Q: The target is a blue (type 1) copper domain-containing protein from Pseudomonadota, and the starting design is a 74-residue minibinder.

Target: MRPSRRMVLIVGGGALATLTLPARSFAGPTEIIEMRGTAHGERIWFSPRGLAVAPGTTIRFVNRDPGNSHTTTAYHPDILDRKRRIPEAAQPWDSDFLMPDESFEITLTVPGVYDYYCQPHEMAGMVGRIVVGRPQDPGWEGPSADTEDVMADALTMFPPVAEILQRGRIDPEAQQ

Starting design: MKPNIRAELVEDGDDIRVIVYVDDEVREFDIDEDKVVVKFPYEGENGSGFVRTDNAIVQVVPFDNKVYVFIRRL

Predicted starting complex, target first:
Amino acid sequence: MRPSRRMVLIVGGGALATLTLPARSFAGPTEIIEMRGTAHGERIWFSPRGLAVAPGTTIRFVNRDPGNSHTTTAYHPDILDRKRRIPEAAQPWDSDFLMPDESFEITLTVPGVYDYYCQPHEMAGMVGRIVVGRPQDPGWEGPSADTEDVMADALTMFPPVAEILQRGRIDPEAQQ
Amino acid sequence: MKPNIRAELVEDGDDIRVIVYVDDEVREFDIDEDKVVVKFPYEGENGSGFVRTDNAIVQVVPFDNKVYVFIRRL
């Protein structure tokens, strides 16, 4: 029985073609979070401020504020000695200063709640929250219960997790 | 509307000095680190802004009757 010899040659050709491709990069969904400000710098914010995404989503932070530099920085002890407000197994991030129209990308795979901020503007309430996956997902880690590390005025700017999950996206204008 | 706050950078050998203008007042700072936070009293109505030179980014944030100056040496 020799039917596989011709099939082996065809498969061999296909296998070579597969080997010449870099591992197919699955660009998972990409969501955009803009860093925004008023014309004279009186207010600055992330838009959306709350965002629900699937595990494996790439977040692209874009500075759309011509008047300011901004950072996107996870709350984590490895960055400026902050209390951890991202899942324990997740990698922290810090874009450093992004100039107008610059961007920074991260891919979030660990299910749970990720709090982040702009380093110079945290005191002015420039914080945000990304919810990755759903509470029933294995290993999903809910929001930090810490209320002492973040100034009270900024702490209140994190949208509730339940509201983020219900609406998918919470824009600063909608929260007014 | 005009900003009440602006910043300049002046190189002095290996040192960088930041000059922050707050209304009629001038403040100068030496920068020996990648990130420095300086704050001083301020009662103006300015918003947040930044300046970038070849050698540093200076982000200025007025908040709660103070000015916070975040400096990132490039």

How does the design sit on the target?

A: Every structure and outcome here is a prediction, with no binding measurements behind it. The binder lays a sheet, mainly strands 5 to 7, against a surface made largely of target loops. In the middle, binder Q59 hydrogen bonds to target N68 and S69. Binder S48 and G49 also bond to N68, and S48 reaches target G41 and H121.

Nonpolar contacts surround these bonds. Binder F50, R52 and I57 gather around target M99, while binder V61, F63, Y68 and F70 cover the region around target P120 and M123. Binder K35 forms salt bridges with target D94 and D96, and binder R72 with D96. This design is the first incumbent, the best so far, on which a mutant is built and against which it is judged.

Q: What does F50Y, on strand 5, do?

A: The mutant is expected to bind about as well as the incumbent. The pose shifts, but tyrosine lies against target G67, N68, S69, M99 and P100, just as phenylalanine does. The shared ring seems to do the work, with no evident benefit from the hydroxyl. F50 stays.

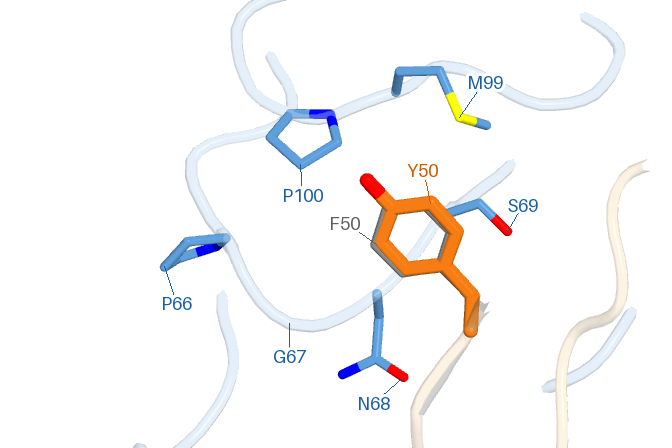
F50Y with the old side chain in gray, the new one in orange, and target residues including N68, M99 and P100 in blue. Only one of the repeated predictions is pictured each time, with dashes for its possible hydrogen bonds; the text goes by what most predictions agree on, which may be fewer bonds.

Q: How about Q59D, on strand 6?

A: That is expected to be a weaker binder. Glutamine hydrogen bonds to target N68 and S69, including the S69 backbone, and rests against P120 and H121. The mutant cannot be placed reliably. Aspartate is shorter, charged and lacks the amide's donor group, so it probably cannot sustain that network.

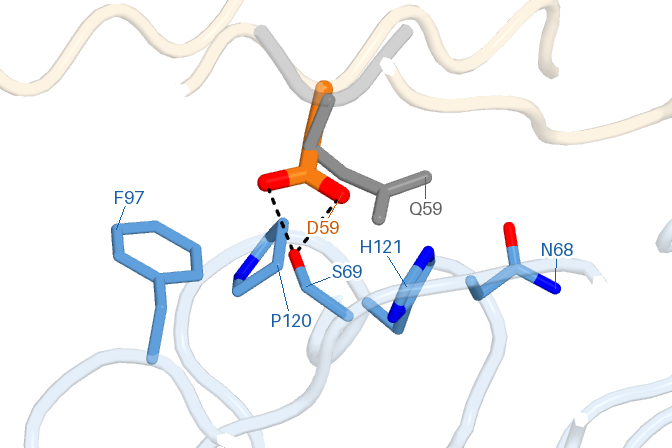
Q59D among target N68, S69, F97, P120 and H121.

Q: And I57Y, on the same strand?

A: A much weaker binder is expected. Isoleucine fits against target F97 and M99, a hydrophobic pair suited to an aliphatic side chain. With tyrosine, no dependable pose emerges, perhaps because the long ring and its polar tip do not fit there.

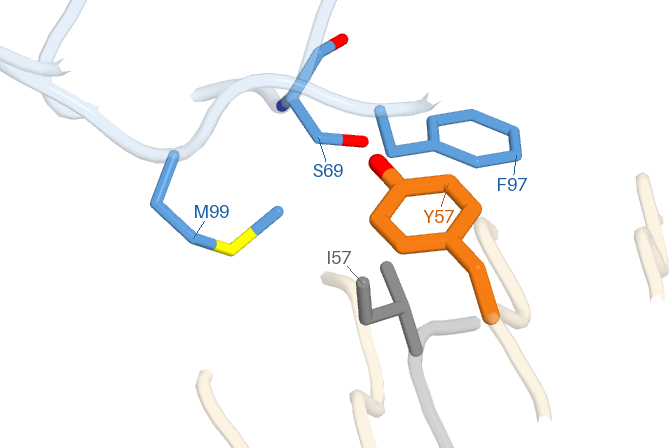
I57Y laid onto the earlier design's pose, with target S69, F97 and M99.

Q: What happens with R72Y, on strand 7?

A: This mutant is expected to be a far weaker binder. Arginine both pairs with the charge of target D96 and lies against F97. Tyrosine cannot make that salt bridge, a plausible part of the cost, though the mutant's placement is too uncertain to show what it does instead.

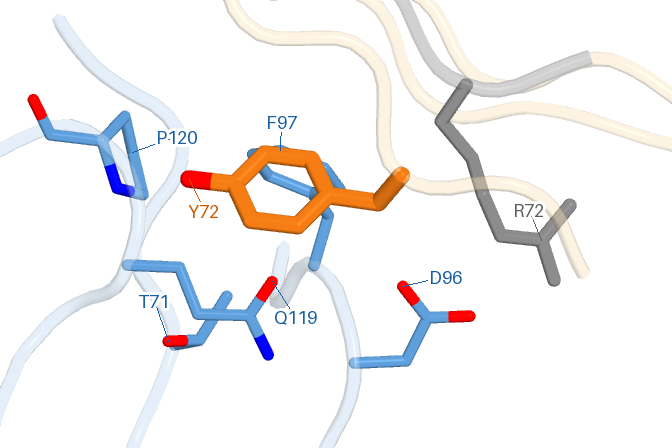
R72Y laid onto the earlier design's pose, near target D96, F97 and Q119.

Q: What about K2P, in the loop at the binder's N-terminus?

A: It is expected to be a stronger binder, and it becomes the incumbent. Lysine has no lasting contact with the target, whereas proline settles against target H40. Its ring offers the histidine a compact nonpolar surface, and its restricted backbone may also steady the end of the chain.

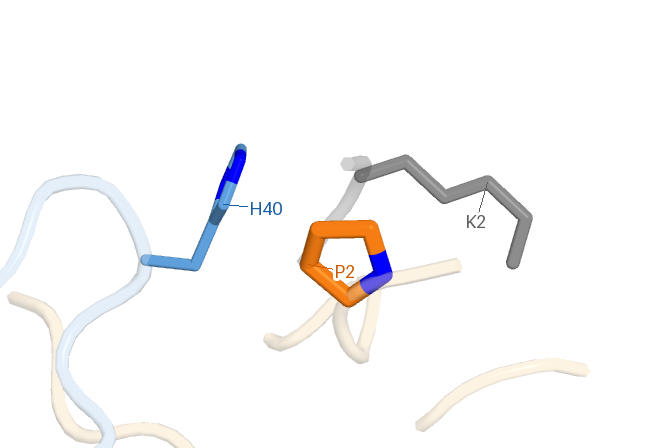
K2P beside target H40, with the old binder laid onto the new pose.

Q: With K2P carried forward, how does F50K fare?

A: The expectation is a much weaker binder. The phenylalanine ring spans two target loops, touching G67 to S69 on one and M99 and P100 on the other. The lysine mutant has no trustworthy pose. A flexible, charged chain is probably a poor substitute for that broad, flat surface.

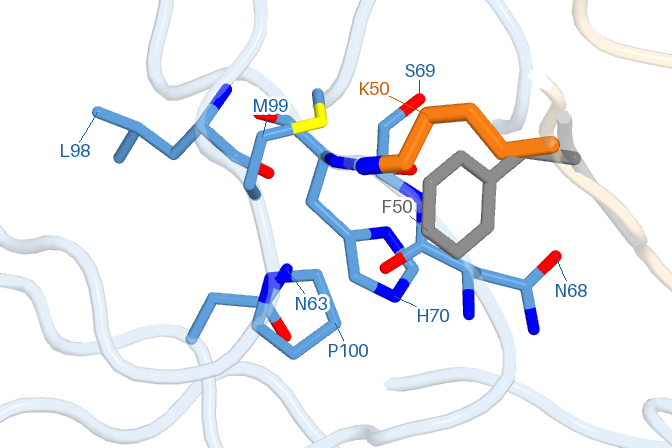
F50K laid onto the earlier design's pose, with target residues including N68, S69, M99 and P100.

Q: And R72Y, now on the design containing P2?

A: Again it is expected to be a far weaker binder. Arginine still engages target D96 and F97 in the incumbent, and tyrosine again leaves the complex without a well-defined arrangement. Proline at position 2 evidently does not compensate.

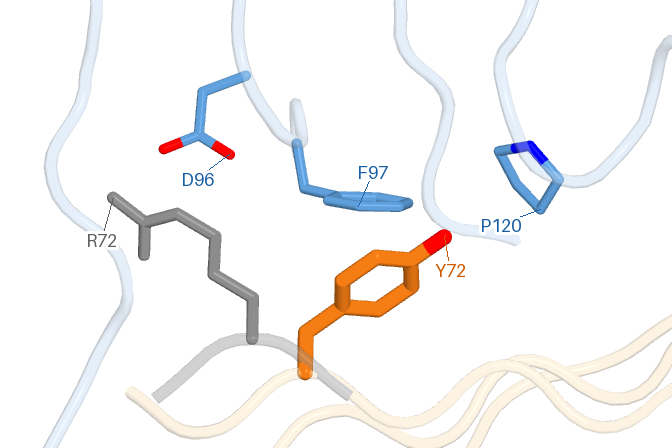
R72Y with target D96, F97 and P120.

Q: What does F63Y, on strand 6, give?

A: It gives what is expected to be a stronger binder, so K2P/F63Y is now the incumbent. The ring keeps its place against target M123 and A124, and tyrosine adds hydrogen bonds to the M123 backbone and to D153. This helical patch seems to suit a ring with a polar tip. Elsewhere, binder P2 gains contact with target E42, and the backbone bond of binder S48 moves from target G41 to H40, which may contribute too.

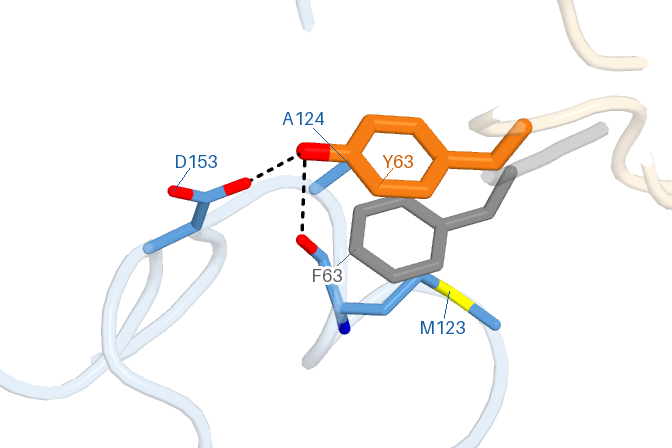
F63Y with target M123, A124 and D153, the old binder laid onto the new pose.

Q: How does R52K, on strand 5, compare?

A: Lysine is expected to make a weaker binder. Both side chains are positive and both lean on target M99, so the local contact explains little. Farther away, binder P2 loses target H40 and E42, and the S48 backbone bond returns to target G41. Arginine may help seat the binder so that these edge contacts form.

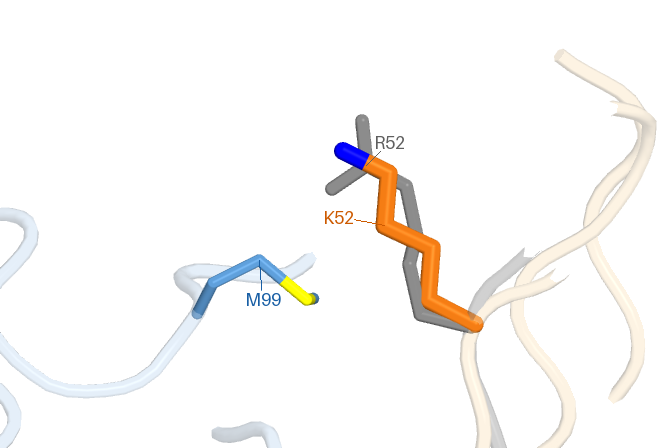
R52K next to target M99.

Q: What about V10Y, on strand 1?

A: That mutant is expected to be a much weaker binder, although neither residue consistently touches the target. Binder P2 loses target E42, binder S48 switches from target H40 to G41, and binder Y63 picks up target M151. These changes do not clearly explain so large a drop. The bulkier ring might disturb the binder's own packing.

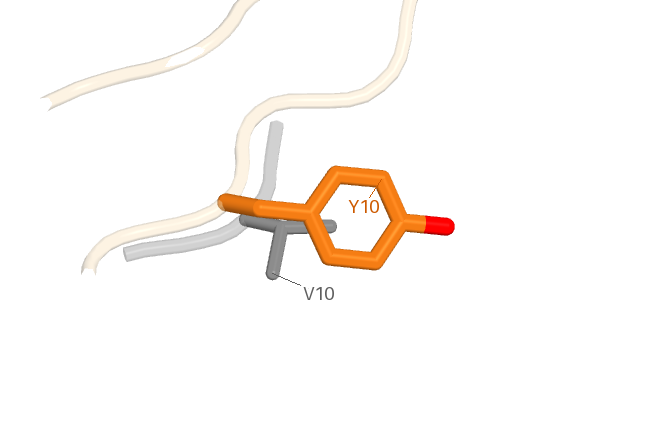
V10Y, with no target residue close enough to be drawn.

Q: And K66L, on strand 7?

A: A weaker binder is expected. Neither lysine nor leucine holds a target contact, so the effect looks indirect. Binder Y63 loses its bond to the target M123 backbone, P2 leaves target E42, and S48 trades target H40 for G41. A new backbone bond between binder F50 and target G67 apparently does not make up the difference.

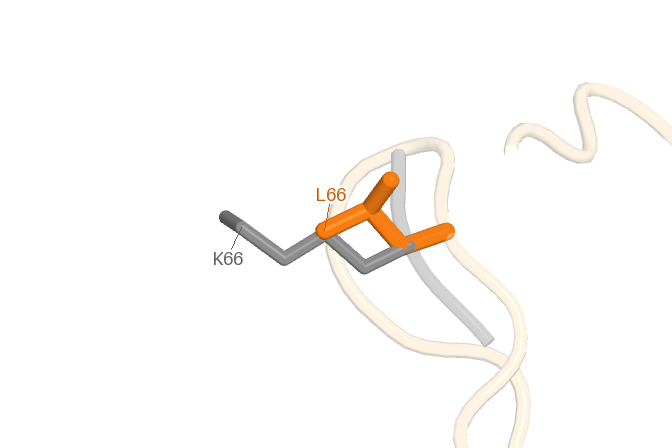
K66L, with no target residue near enough to show.

Q: What does F50Y do on the K2P/F63Y incumbent?

A: Here it is expected to be a weaker binder. Both rings touch the same target residues, G67, N68, S69, M99 and P100, so the contacts offer no explanation. A mutation that is neutral in the starting design need not stay neutral once other positions change.

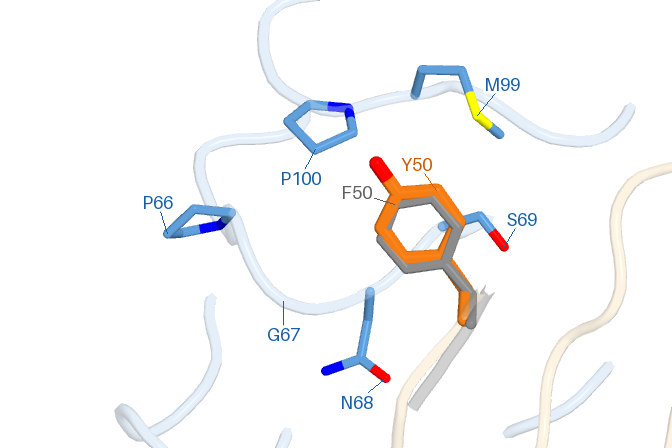
F50Y against target P66 to S69, M99 and P100.

Q: And its neighbor on strand 5, with G49T?

A: Predicted binding is essentially unchanged, and the incumbent keeps glycine. The hydrogen bond to target N68 comes from the binder's backbone, so threonine can preserve it. Binder P2 loses target E42 and binder V61 loses target P120, which suggests that neither contact is indispensable.

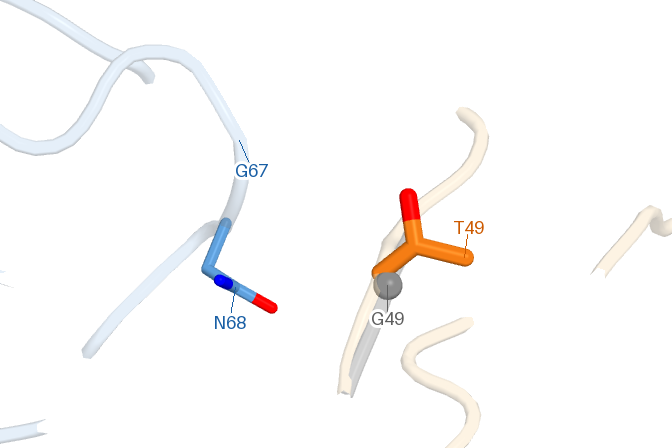
G49T beside target G67 and N68.

Q: What happens with P2D, back in the N-terminal loop?

A: The mutant is expected to be a far weaker binder. Proline rests on target H40 and E42, while aspartate finds no stable partner. Binder S48 also moves from target H40 to G41, and Y63 gains target M151. Losing the proline's packing is a likely cause, and a negative charge near E42 may add repulsion.

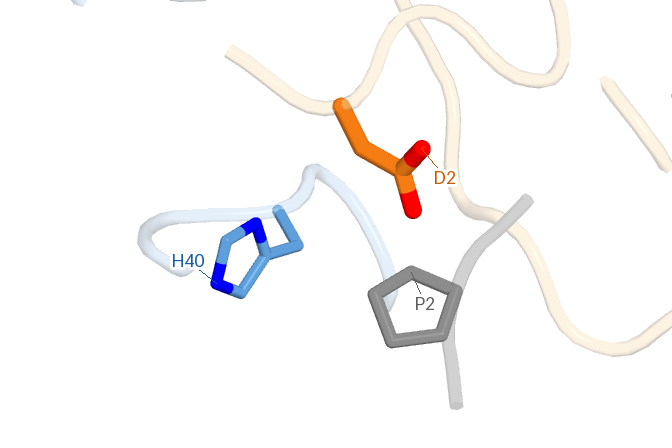
P2D near target H40, with the old binder laid onto the new pose.

Q: How about G47L, in the loop before strand 5?

A: Leucine there is expected to give a much weaker binder. Glycine only grazes target H40 and G41, and leucine makes no persistent contact. Next door, binder S48 loses its bonds to target H40 and H121, while P2 loses target E42 and Y63 gains target M151. The loop may need glycine's small size or backbone freedom to position S48.

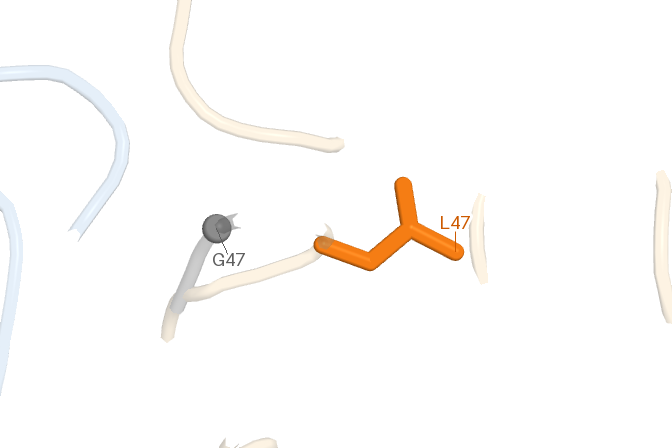
G47L with the old binder laid onto the new pose and no target residue close enough to be drawn.

Q: What does G49N do?

A: It is expected to be a far weaker binder. Asparagine hydrogen bonds to target N68 and adds a backbone bond to G67, but the pose shifts. Binder S48 loses its bonds to target H40 and N68, and P2 loses target E42. Since threonine is tolerated, simply having a side chain is unlikely to be the trouble. Asparagine may instead compete with S48 for N68.

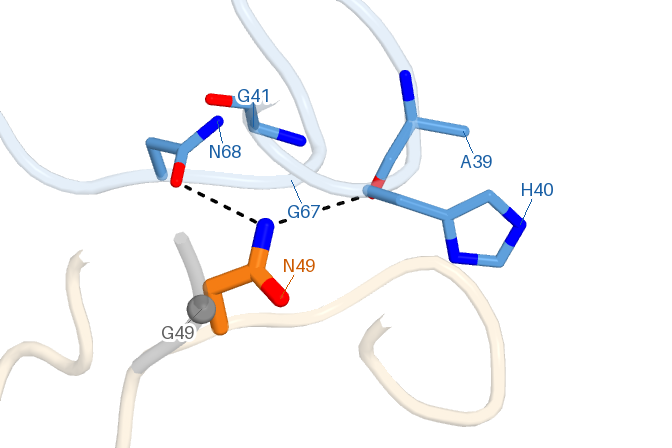
G49N with target A39, H40, G41, G67 and N68.

Q: And R72I, on strand 7?

A: This one is expected to be a weaker binder. Isoleucine keeps the contact with target F97 but gives up the salt bridge to D96, which binder K35 now makes. Binder P2 comes off target H40 and E42, binder G47 bonds to the H40 backbone, and S48 moves to target G41. Together with R72Y, this suggests that arginine's charge matters, and that isoleucine fits the site more easily than tyrosine does.

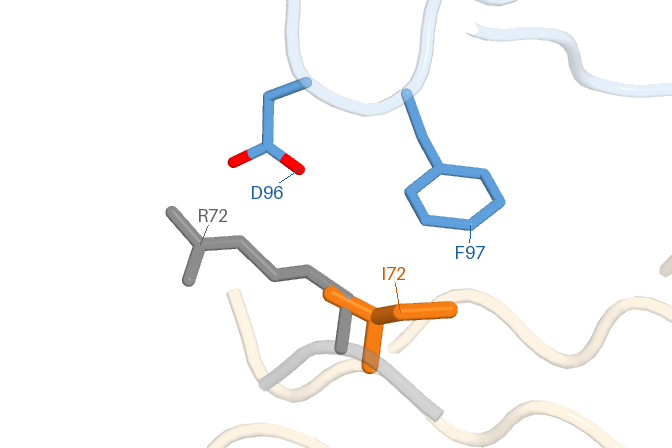
R72I beside target D96 and F97.

Q: What about V61P, on strand 6?

A: A much weaker binder is expected. Valine sits against target P120 and H121, and the proline mutant has no reliable placement. Proline lacks the backbone NH used in strand pairing, so it probably distorts the strand that also carries binder I57, Q59 and Y63.

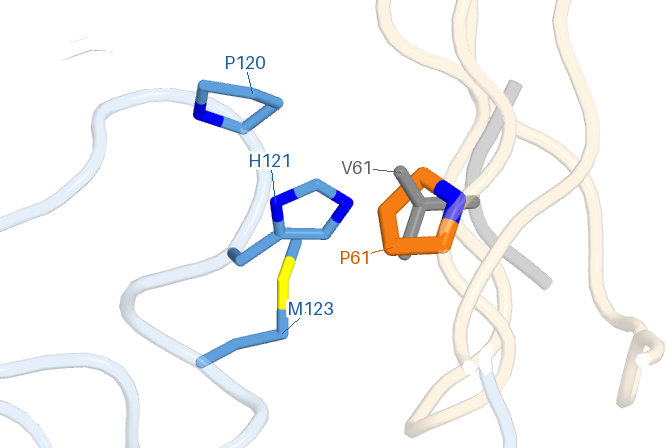
V61P laid onto the earlier design's pose, with target P120, H121 and M123.

Q: Which design comes out best overall?

A: K2P/F63Y, which is expected to be a much stronger binder than the starting design and has a confidently predicted interface.

Final design: MPPNIRAELVEDGDDIRVIVYVDDEVREFDIDEDKVVVKFPYEGENGSGFVRTDNAIVQVVPYDNKVYVFIRRL

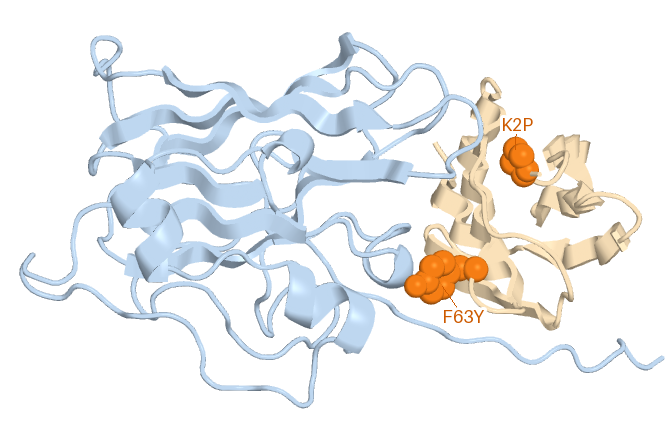
The whole final complex, with the target in pale blue, the binder in pale orange, and binder P2 and Y63 as orange spheres.

Q: So what does this target want from a binder?

A: The predictions favor a polar center surrounded by well-fitted nonpolar side chains. At the center, binder Q59 offers an amide to target N68 and S69, supported by S48 and the backbone at position 49. Around it, they favor phenylalanine at binder position 50, compact isoleucine at 57 against target F97 and M99, and valine at 61 against target P120 and H121. Binder Y68 and F70 cover target M123, though no mutant tests them.

At the edges, the predictions prefer proline at 2 against target H40, tyrosine at 63 to reach target D153 and the M123 backbone, arginine at 72 to pair with target D96, and arginine over lysine at 52.

They disfavor lysine at 50, aspartate at 2 or 59, tyrosine at 57 or 72, leucine at 47, asparagine at 49 and proline at 61. Even positions away from the target, such as binder V10 and K66, deserve care, since mutations there can lower predicted binding too.